Editing a nanobody against archaeal ribonuclease P protein component 4

The nanobody covers a mixed surface on archaeal ribonuclease P protein component 4. Helices present nonpolar side chains among polar and charged ones, neighbouring strands offer a patch of isoleucine and leucine, and the C-terminal tail lies alongside.

Target: MKPRVRQIAMERMQILIDNAITNAKSDPELSQRQAFLARRISTRHKIRMPYHLRLVFCKKCKSFIAPGINSRIRLGRASVKSIRISCNLCGHTYRKIIPQ

Starting binder: EVQLVESGGGVVQPGGSLRLSCAASGFTSILFPDEWVRQAPGKGPEWVSSIIWYLGIILYADSVKGRFTISRDNSKNTLYLQMNSLRPEDTALYYCARGPLPDPDGGGGGFAYSSQGTLVTVSS

Structure prediction before any mutation:
């Protein structure tokens, strides 16, 4: 795949997730459709979604979980930069590393 | 094209305060984590603070906890660092960075943008 096509796809995934989060409270259905489309771009172009975008999808059920709306996010231990994510859709709780 | 331009540096006495600003232009997103990094003369870069707005997460280096406050104004696409109770060891070039989190598996991370830096000197 050409580098420019990859760049455009990554930018579009970013914009869609940005909008999905922005709309998550006021228009949840639009929000979910935007998140779904971002994932579709990732799968159709075989581009791994960037880590910072992957964090808003549940590790277990794979649903879009807007922070503070469909998920609860808490800091882990102070010496290890990690977060604990609880999915409000499927109930799964898991940890993710916040690398520096 | 994204550009980060910082301001607010200067010379202050120990115990003083400064507020640094970092304005971003170009593509904007609430999904890009932001951070402040500093580099003291003759030393390597030292991470100071990060804000991951969309997750509601703020992190500080132990050396600055309780004295520094990171914040972000999304309407102005501007990152701030309020520095209180400044010490001589806080003297450094301060710059801001924005970009996707690195992949913890070592796979393709995103692209980071950084500013050129603003000098903060704390001396009597």
């Amino acid at each position: 795949m050409k580098p420019r096509v990859r760049q455009i796809a990554m930018e579009r995934m970013q914009i869609l997730i940005d909008n999905a989060i922005t709309n998550a409270k006021s228009d949840p259905e639009l929000s979910q459709r935007q998140a779904f489309l971002a994932r579709r771009i990732s799968t159709r172009h075989k581009i791994r979604m960037p880590y910072h975008l992957r964090l808003v999808f549940c590790k277990k059920c794979k649903s879009f979980i807007a922070p503070g709306i469909n998920s609860r996010i808490r800091l882990g231990r102070a010496s290890v930069k990690s977060i604990r994510i609880s999915c409000n859709l499927c109930g799964h709780t898991y940890r993710k590393i916040i690398p520096q | 094209e994204v550009q980060l331009v910082e301001s607010g540096g200067g010379v202050v006495q120990p115990g003083g305060s400064l507020r640094l600003s970092c304005a971003a232009s170009g593509f904007t997103s609430i999904l890009f984590p932001d951070e402040w990094v500093r580099q003291a003369p003759g030393k390597g870069p030292e991470w100071v603070s990060s804000i991951i707005w969309y997750l509601g997460i703020i992190l500080y280096a132990d050396s600055v906890k309780g004295r520094f406050t990171i914040s972000r104004d999304n309407s102005k696409n501007t990152l701030y660092l309020q520095m209180n109770s400044l010490r001589p060891e806080d003297t450094a070039l301060y710059y801001c960075a924005r970009g996707p989190l690195p992949d913890p598996d070592g796979g393709g991370g995103g692209f980071a943008y950084s500013s050129q830096g603003t000098l903060v000197t704390v001396s009597s």

All structures and effects on binding described here are computed predictions, not measurements. Residues are numbered sequentially along each chain, not by an antibody scheme. Each round edits the parent, meaning the best design so far.

In the starting model, binder residues 29 to 32 lie against target Gln14, Ile17 and Asp18, while binder Leu55, Ile57 and Leu59 cover the strands. Binder residues 100 to 105 meet the tail and target Arg48, Tyr51, His52 and Arg54.

Round 1. With I30R, the complex is likely tighter than with the starting binder. Binder Ile30 hydrogen-bonds to target Asp18 through its backbone, whereas Arg30 rests against that aspartate and forms a salt bridge. The charge pairing plausibly helps, although several other contacts also shift. This design becomes the parent.

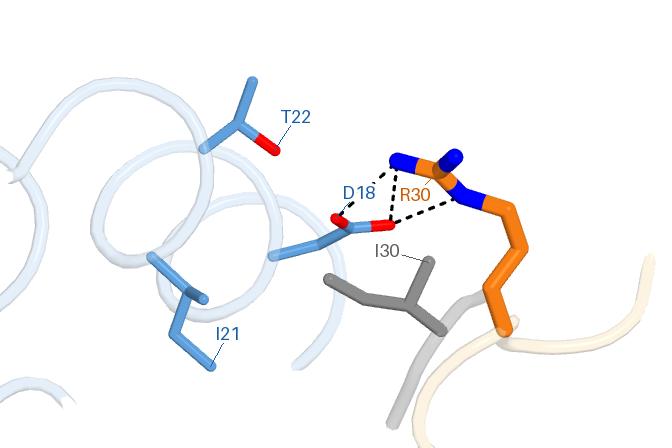
I30R beside target Asp18, Ile21 and Thr22, with the old side chain gray, the new one orange and target residues blue. Here and below, any dashes link polar atoms that lie close in one sampled model; a bond that most other predictions lack is treated as absent in the text.

Round 2. Under P104D, predicted binding is far worse. Binder Pro104 lies against target Tyr51, but the aspartate variant cannot be placed reliably on the target. Proline offers a nonpolar ring and restrains the backbone, and losing either property could explain the result.

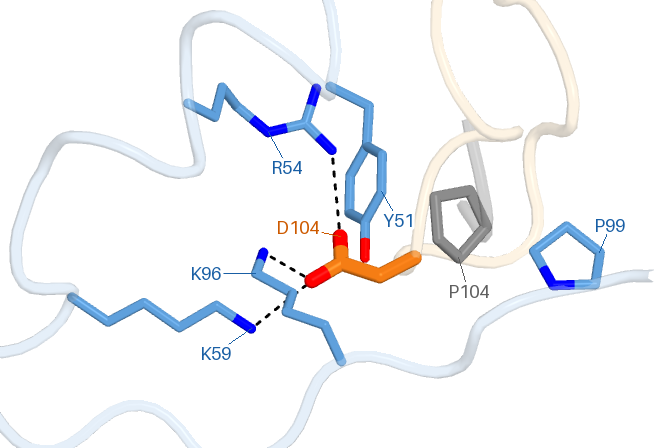
P104D near target Tyr51, Arg54 and Pro99.

Round 3. F32I+Y54L+P102I is expected to make a far worse binder. In the parent, Phe32 touches target Gln14 and His52, and Pro102 meets target Pro99. Binder Tyr54 covers target Ile21 and Val56 and hydrogen-bonds to the target's His52 backbone, which a leucine side chain cannot do. No dependable complex emerges, so the harmful edit is uncertain.

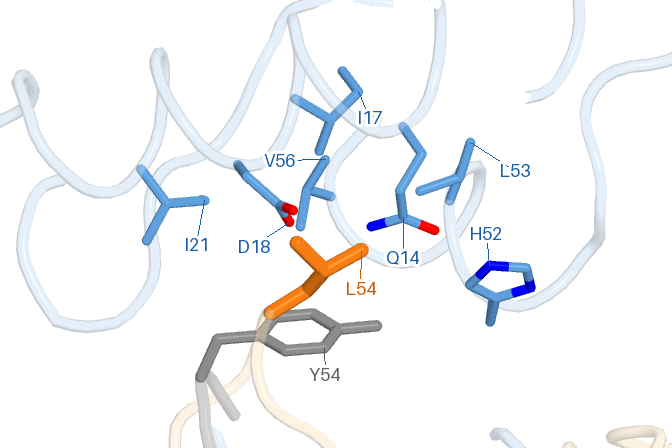
Y54L near target Ile21, His52 and Val56.

Round 4. The complex bearing F32Y+I57D+D105N is likely much looser than the parent's, and its geometry is unresolved. Binder Ile57 sits among target Ile73, Leu75 and Ile83, where burying a charge is probably costly. Neutral asparagine also cannot retain binder Asp105's salt bridge to target Arg48.

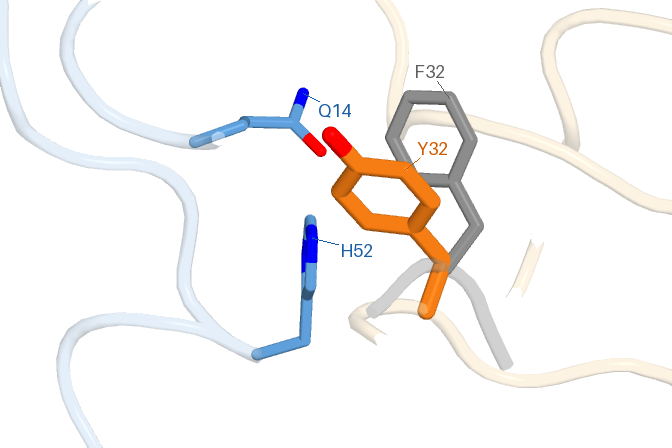
F32Y overlaid on the parent's pose, beside target Gln14 and His52.

Round 5. Under F27Q+L31Y+D103W, computed binding is far worse, with no trustworthy placement. Binder Phe27 had touched target Glu11 and Ile15, Leu31 had nestled around target Ile17, and Asp103 had paired with target Arg48 and Arg54. Tryptophan cannot form those salt bridges, one possible cause among several.

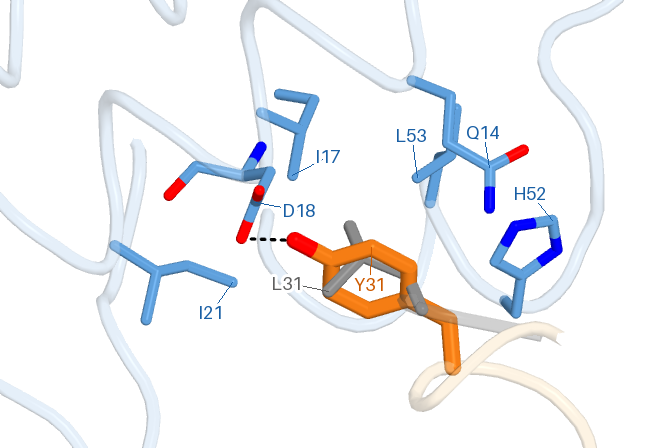
L31Y near target Ile17, Asp18, Ile21 and Leu53.

Round 6. S29A+P33V+I57V makes for a far worse binder in the prediction, which settles on no clear arrangement. The edits remove binder Ser29's hydroxyl near its hydrogen-bond partner, target Gln14, replace the proline touching target His52, and shorten a side chain on the strands. Their effects cannot be separated.

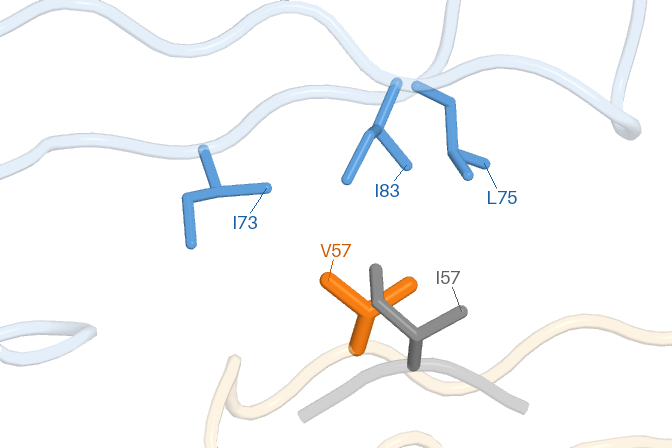
I57V beside target Ile73, Leu75 and Ile83.

Round 7. With L31Y+L55I+D103E, the complex is likely much looser, and its contacts cannot be assigned. Isoleucine changes the branching of binder Leu55, which touches target Leu55, Pro67 and Ile73, while glutamate lengthens the acid facing the target's arginines. L31Y, shared with round 5, is suspect but untested alone.

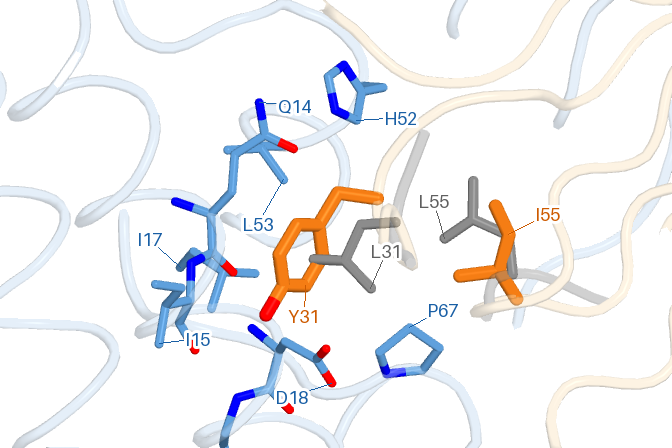
L31Y and L55I overlaid on the parent's pose, near target Ile17, Asp18, Leu53 and Pro67.

Round 8. Under R30I+P33K+L101V, predicted binding is better. Restored binder Ile30 gives up the salt bridge but touches target Asp18 and Ile21. Binder Lys33 trades proline's contact with target His52 for a hydrogen bond to the backbone of target Pro99. Binder Val101 keeps target Tyr51 and Ile98, loses His52 and Pro99, and gains target Leu55. All three edits pass into the new parent.

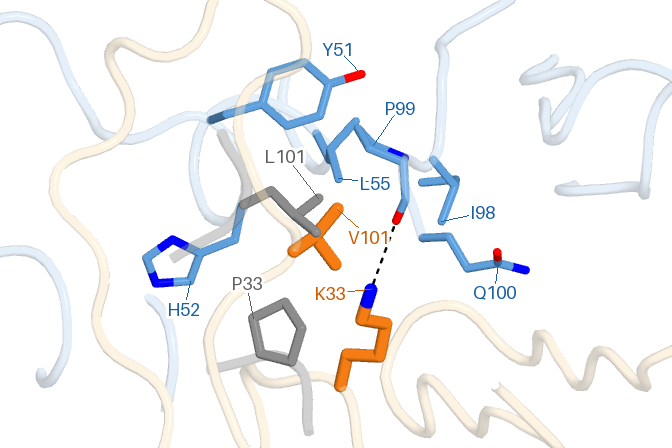
L101V and P33K near target Tyr51, His52, Leu55, Ile98 and Pro99.

Round 9. L31F+K33V+P102Y is predicted to make a far worse binder. Binder Phe31 reaches more of the target's helices than leucine does, but Val33 loses the hydrogen bond to target Pro99, and Tyr102 only grazes target Tyr51 and Pro99. A weaker hold on the tail may outweigh the added contacts.

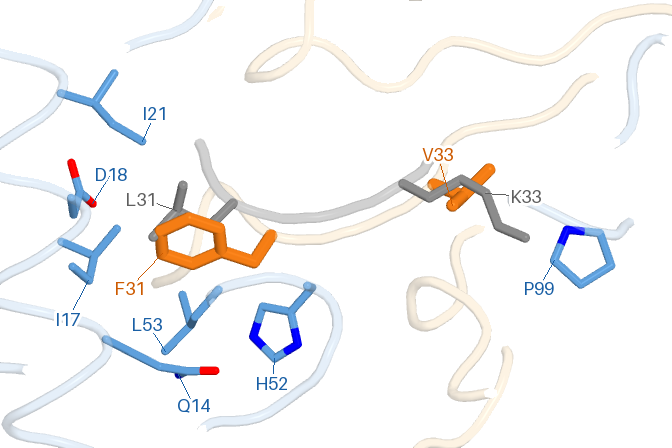
L31F and K33V near target Ile17, Ile21, His52 and Pro99.

Round 10. The complex bearing S29F+P104A+G108R is likely looser. Binder Phe29 forfeits serine's hydrogen bonds to target Gln14 and Asp18, and binder Arg108 finds no lasting partner. Where binder Pro104 met target Tyr51, Ile97 and Pro99, alanine merely brushes Pro99. Binder Asp103 also loses its salt bridge to target Arg54, suggesting that the proline helps position its neighbour.

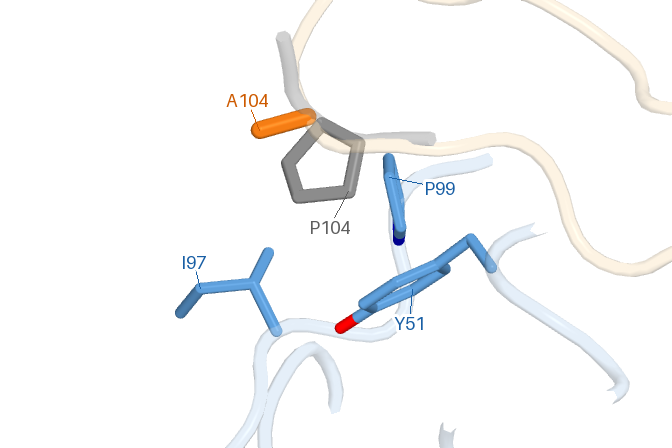
P104A beside target Tyr51, Ile97 and Pro99.

Round 11. Under S29K+V101D+P104F, modelled binding is far worse, and no reliable complex results. Binder Val101 had rested against target Tyr51, Leu55 and Ile98, probably a poor setting for aspartate. The binder also gives up Ser29 and Pro104, so the cause may be shared.

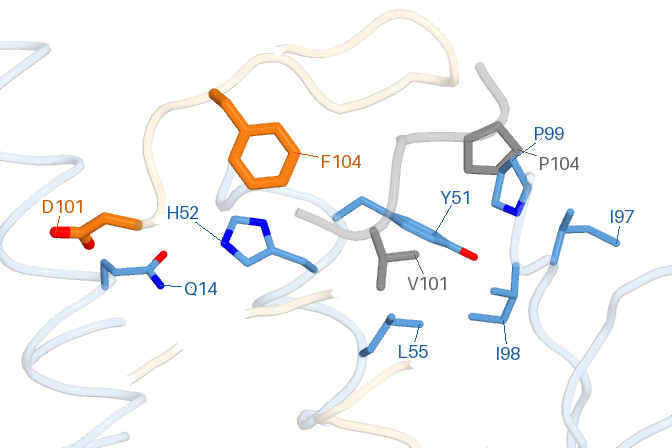
P104F and V101D overlaid on the parent's pose, near target Tyr51, Leu55, Ile98 and Pro99.

Round 12. L55Y alone is expected to make a worse binder. The tyrosine keeps leucine's contact with target Ile73 and adds target Leu55, Pro67 and Ile83. Meanwhile, binder Ile30 leaves target Ile21, and binder Leu31 moves from target Ile17 and Asp18 to Ile21 and Val56. The larger ring may gain local contact by disturbing the fit elsewhere.

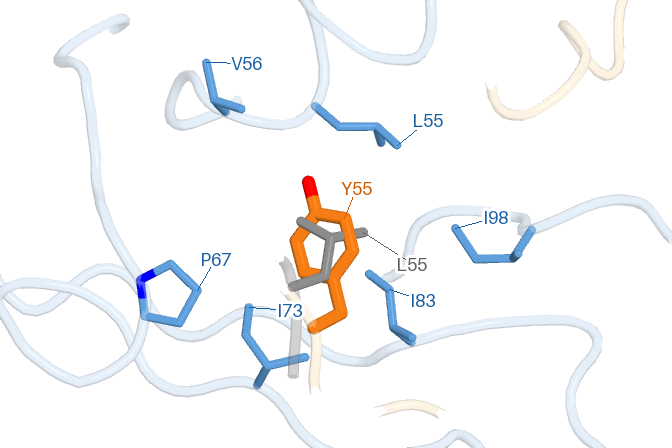
L55Y among target Leu55, Pro67, Ile73 and Ile83.

Round 13. With K33P+V101P+P104E, the complex is likely much looser, its arrangement left uncertain. The binder loses the lysine that bonds to target Pro99 and two side chains that lie against target Tyr51. Relocating prolines may also reshape its loops.

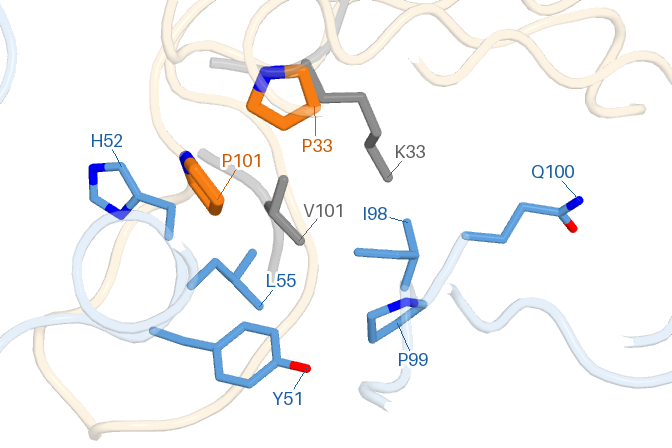
V101P and K33P overlaid on the parent's pose, near target Tyr51, His52 and Pro99.

Round 14. Under S29R+L55M+P102Q, predicted binding is far worse. Binder Arg29 touches target Gln14 without serine's hydrogen bonds, and binder Gln102 only skims target Tyr51 and Pro99. Binder Met55 extends beyond target Ile73 to Pro67 and Ile83, while binder Ile30 again leaves target Ile21. A poorer fit along that helix may be responsible.

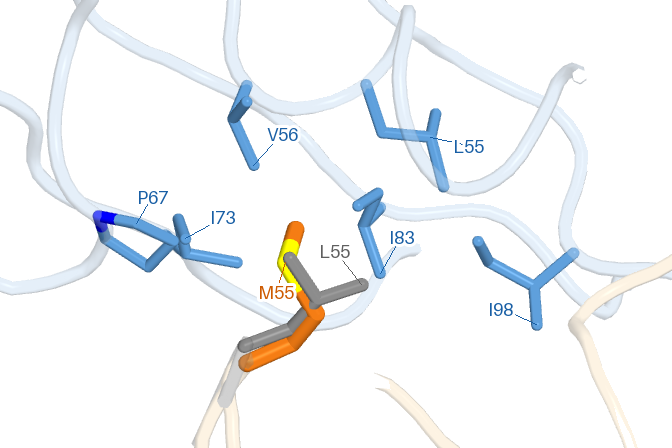
L55M beside target Pro67, Ile73 and Ile83.

Round 15. V101P+P104E+G110Y makes for a worse binder in the model. Binder Pro101 touches only target His52, abandoning valine's partners, and binder Tyr110 makes no stable contact. Binder Glu104 gains a salt bridge to target Arg54, but binder Asp103 loses its own, so one pairing seems simply to replace another.

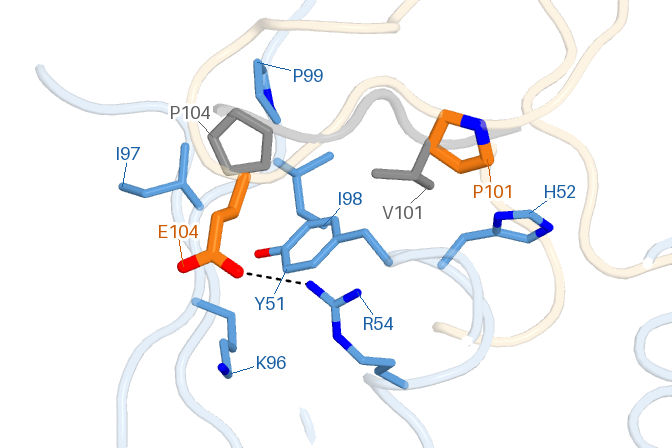
P104E and V101P near target Tyr51, His52 and Arg54.

Round 16. The complex bearing I30T+L31D+L59V is likely much looser and has no well-defined geometry. The edits reduce the nonpolar surface facing target Ile21, Ile17 and Leu75. They also put an acid beside target Asp18, where repulsion is plausible.

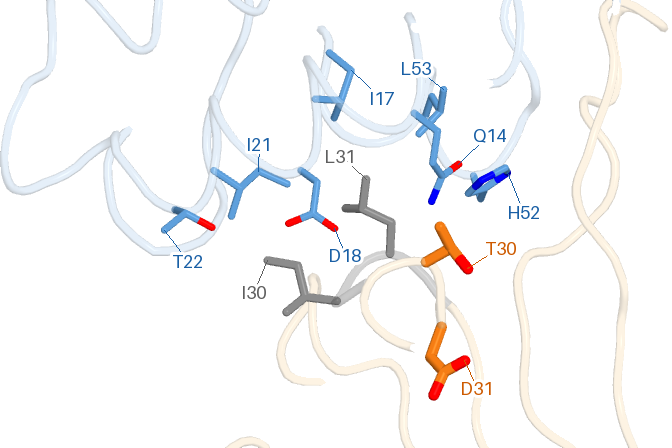
L31D and I30T overlaid on the parent's pose, near target Ile17, Asp18 and Ile21.

Round 17. Under F32H+I57V+P102E, computed binding is better. Binder His32, like the parent's phenylalanine, has no steady partner. Binder Val57 keeps target Ile83 but loses Ile73 and Leu75, and binder Glu102 lightly touches target Tyr51 and Pro99. These contacts do not explain the gain, which may be indirect: binder Ile52 and Leu59 now reach target Ile98, and binder Tyr54 reaches target Ile21. This design becomes the parent.

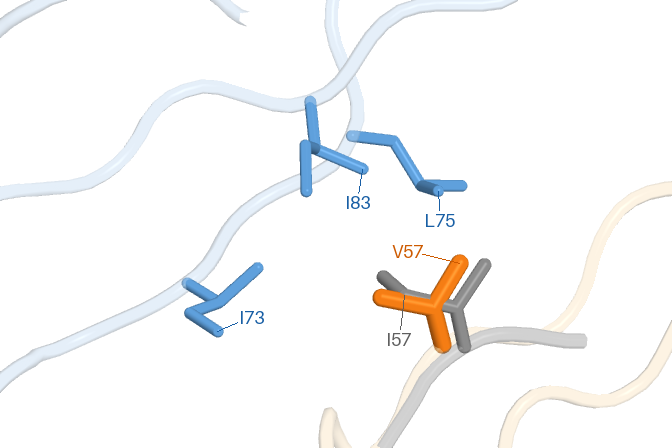
I57V near target Ile73, Leu75 and Ile83.

Round 18. V101L is predicted to make a worse binder. Leucine keeps target Tyr51 and His52 but exchanges target Leu55 for Ile98, and binder Tyr60 loses its backbone hydrogen bond to target Lys81. This lone reversal shows that valine is favored in this parent, perhaps because its compact shape seats the loop better.

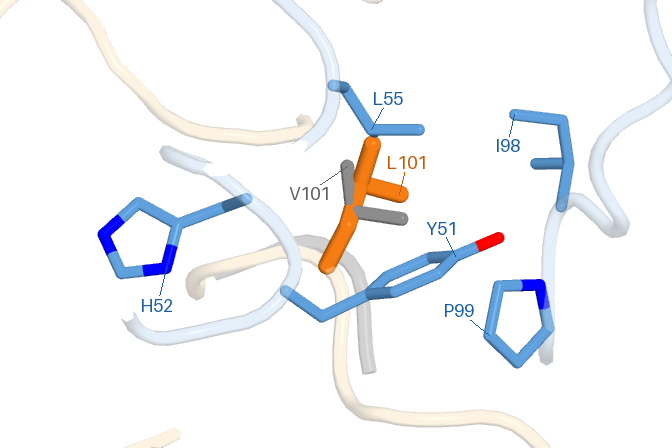
V101L among target Tyr51, His52, Leu55 and Ile98.

Round 19. With I52V+L55G+D103A, the complex is likely much looser, and the binder finds no convincing position. Valine shortens the side chain facing target Ile98, glycine removes the one against target Leu55 and Ile73, and alanine cannot form a salt bridge to target Arg54. Any of these losses could contribute.

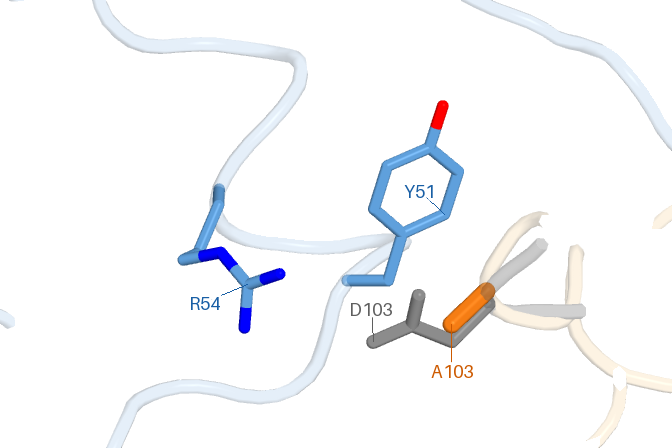
D103A beside target Tyr51 and Arg54.

The best design comes from round 17 and is predicted to bind far better than the start. It carries F32H+P33K+I57V+L101V+P102E, position 30 having returned to isoleucine.

Final binder: EVQLVESGGGVVQPGGSLRLSCAASGFTSILHKDEWVRQAPGKGPEWVSSIIWYLGVILYADSVKGRFTISRDNSKNTLYLQMNSLRPEDTALYYCARGPVEDPDGGGGGFAYSSQGTLVTVSS

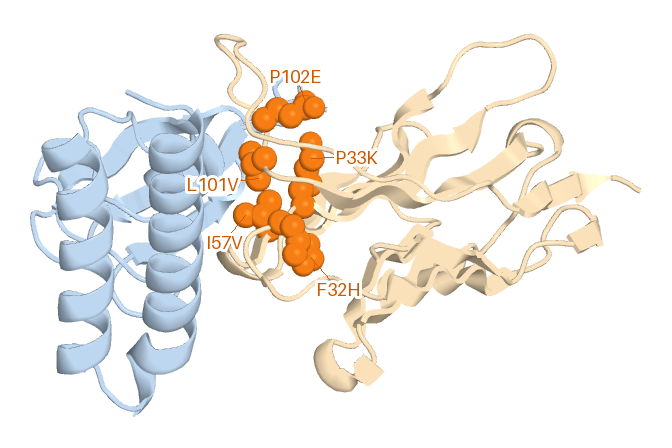
The final complex, with the target pale blue, the binder pale orange and side chains that differ from the start as orange spheres.

Along the target helix bearing Gln14 and Asp18, the predictions favor a small hydrogen-bonding serine at binder position 29 and leucine at 31, with either isoleucine or arginine at 30. Across the adjoining nonpolar surface, they favor binder Tyr54 and moderately sized aliphatic side chains at 52, 55, 57 and 59. Around target Tyr51, they favor binder Val101 and Pro104, with Asp103 paired to target Arg54, while binder Lys33 holds the backbone of the tail.

Single edits argue most directly against tyrosine at binder position 55, leucine at 101 and aspartate at 104. Combined edits also caution against aromatics at 31, acids at 31, 57 or 101, and replacing binder Ser29, Asp103 or Pro104. On this surface, the predictions favor side chains that preserve the fit of neighbouring loops over larger ones that merely touch more of the target.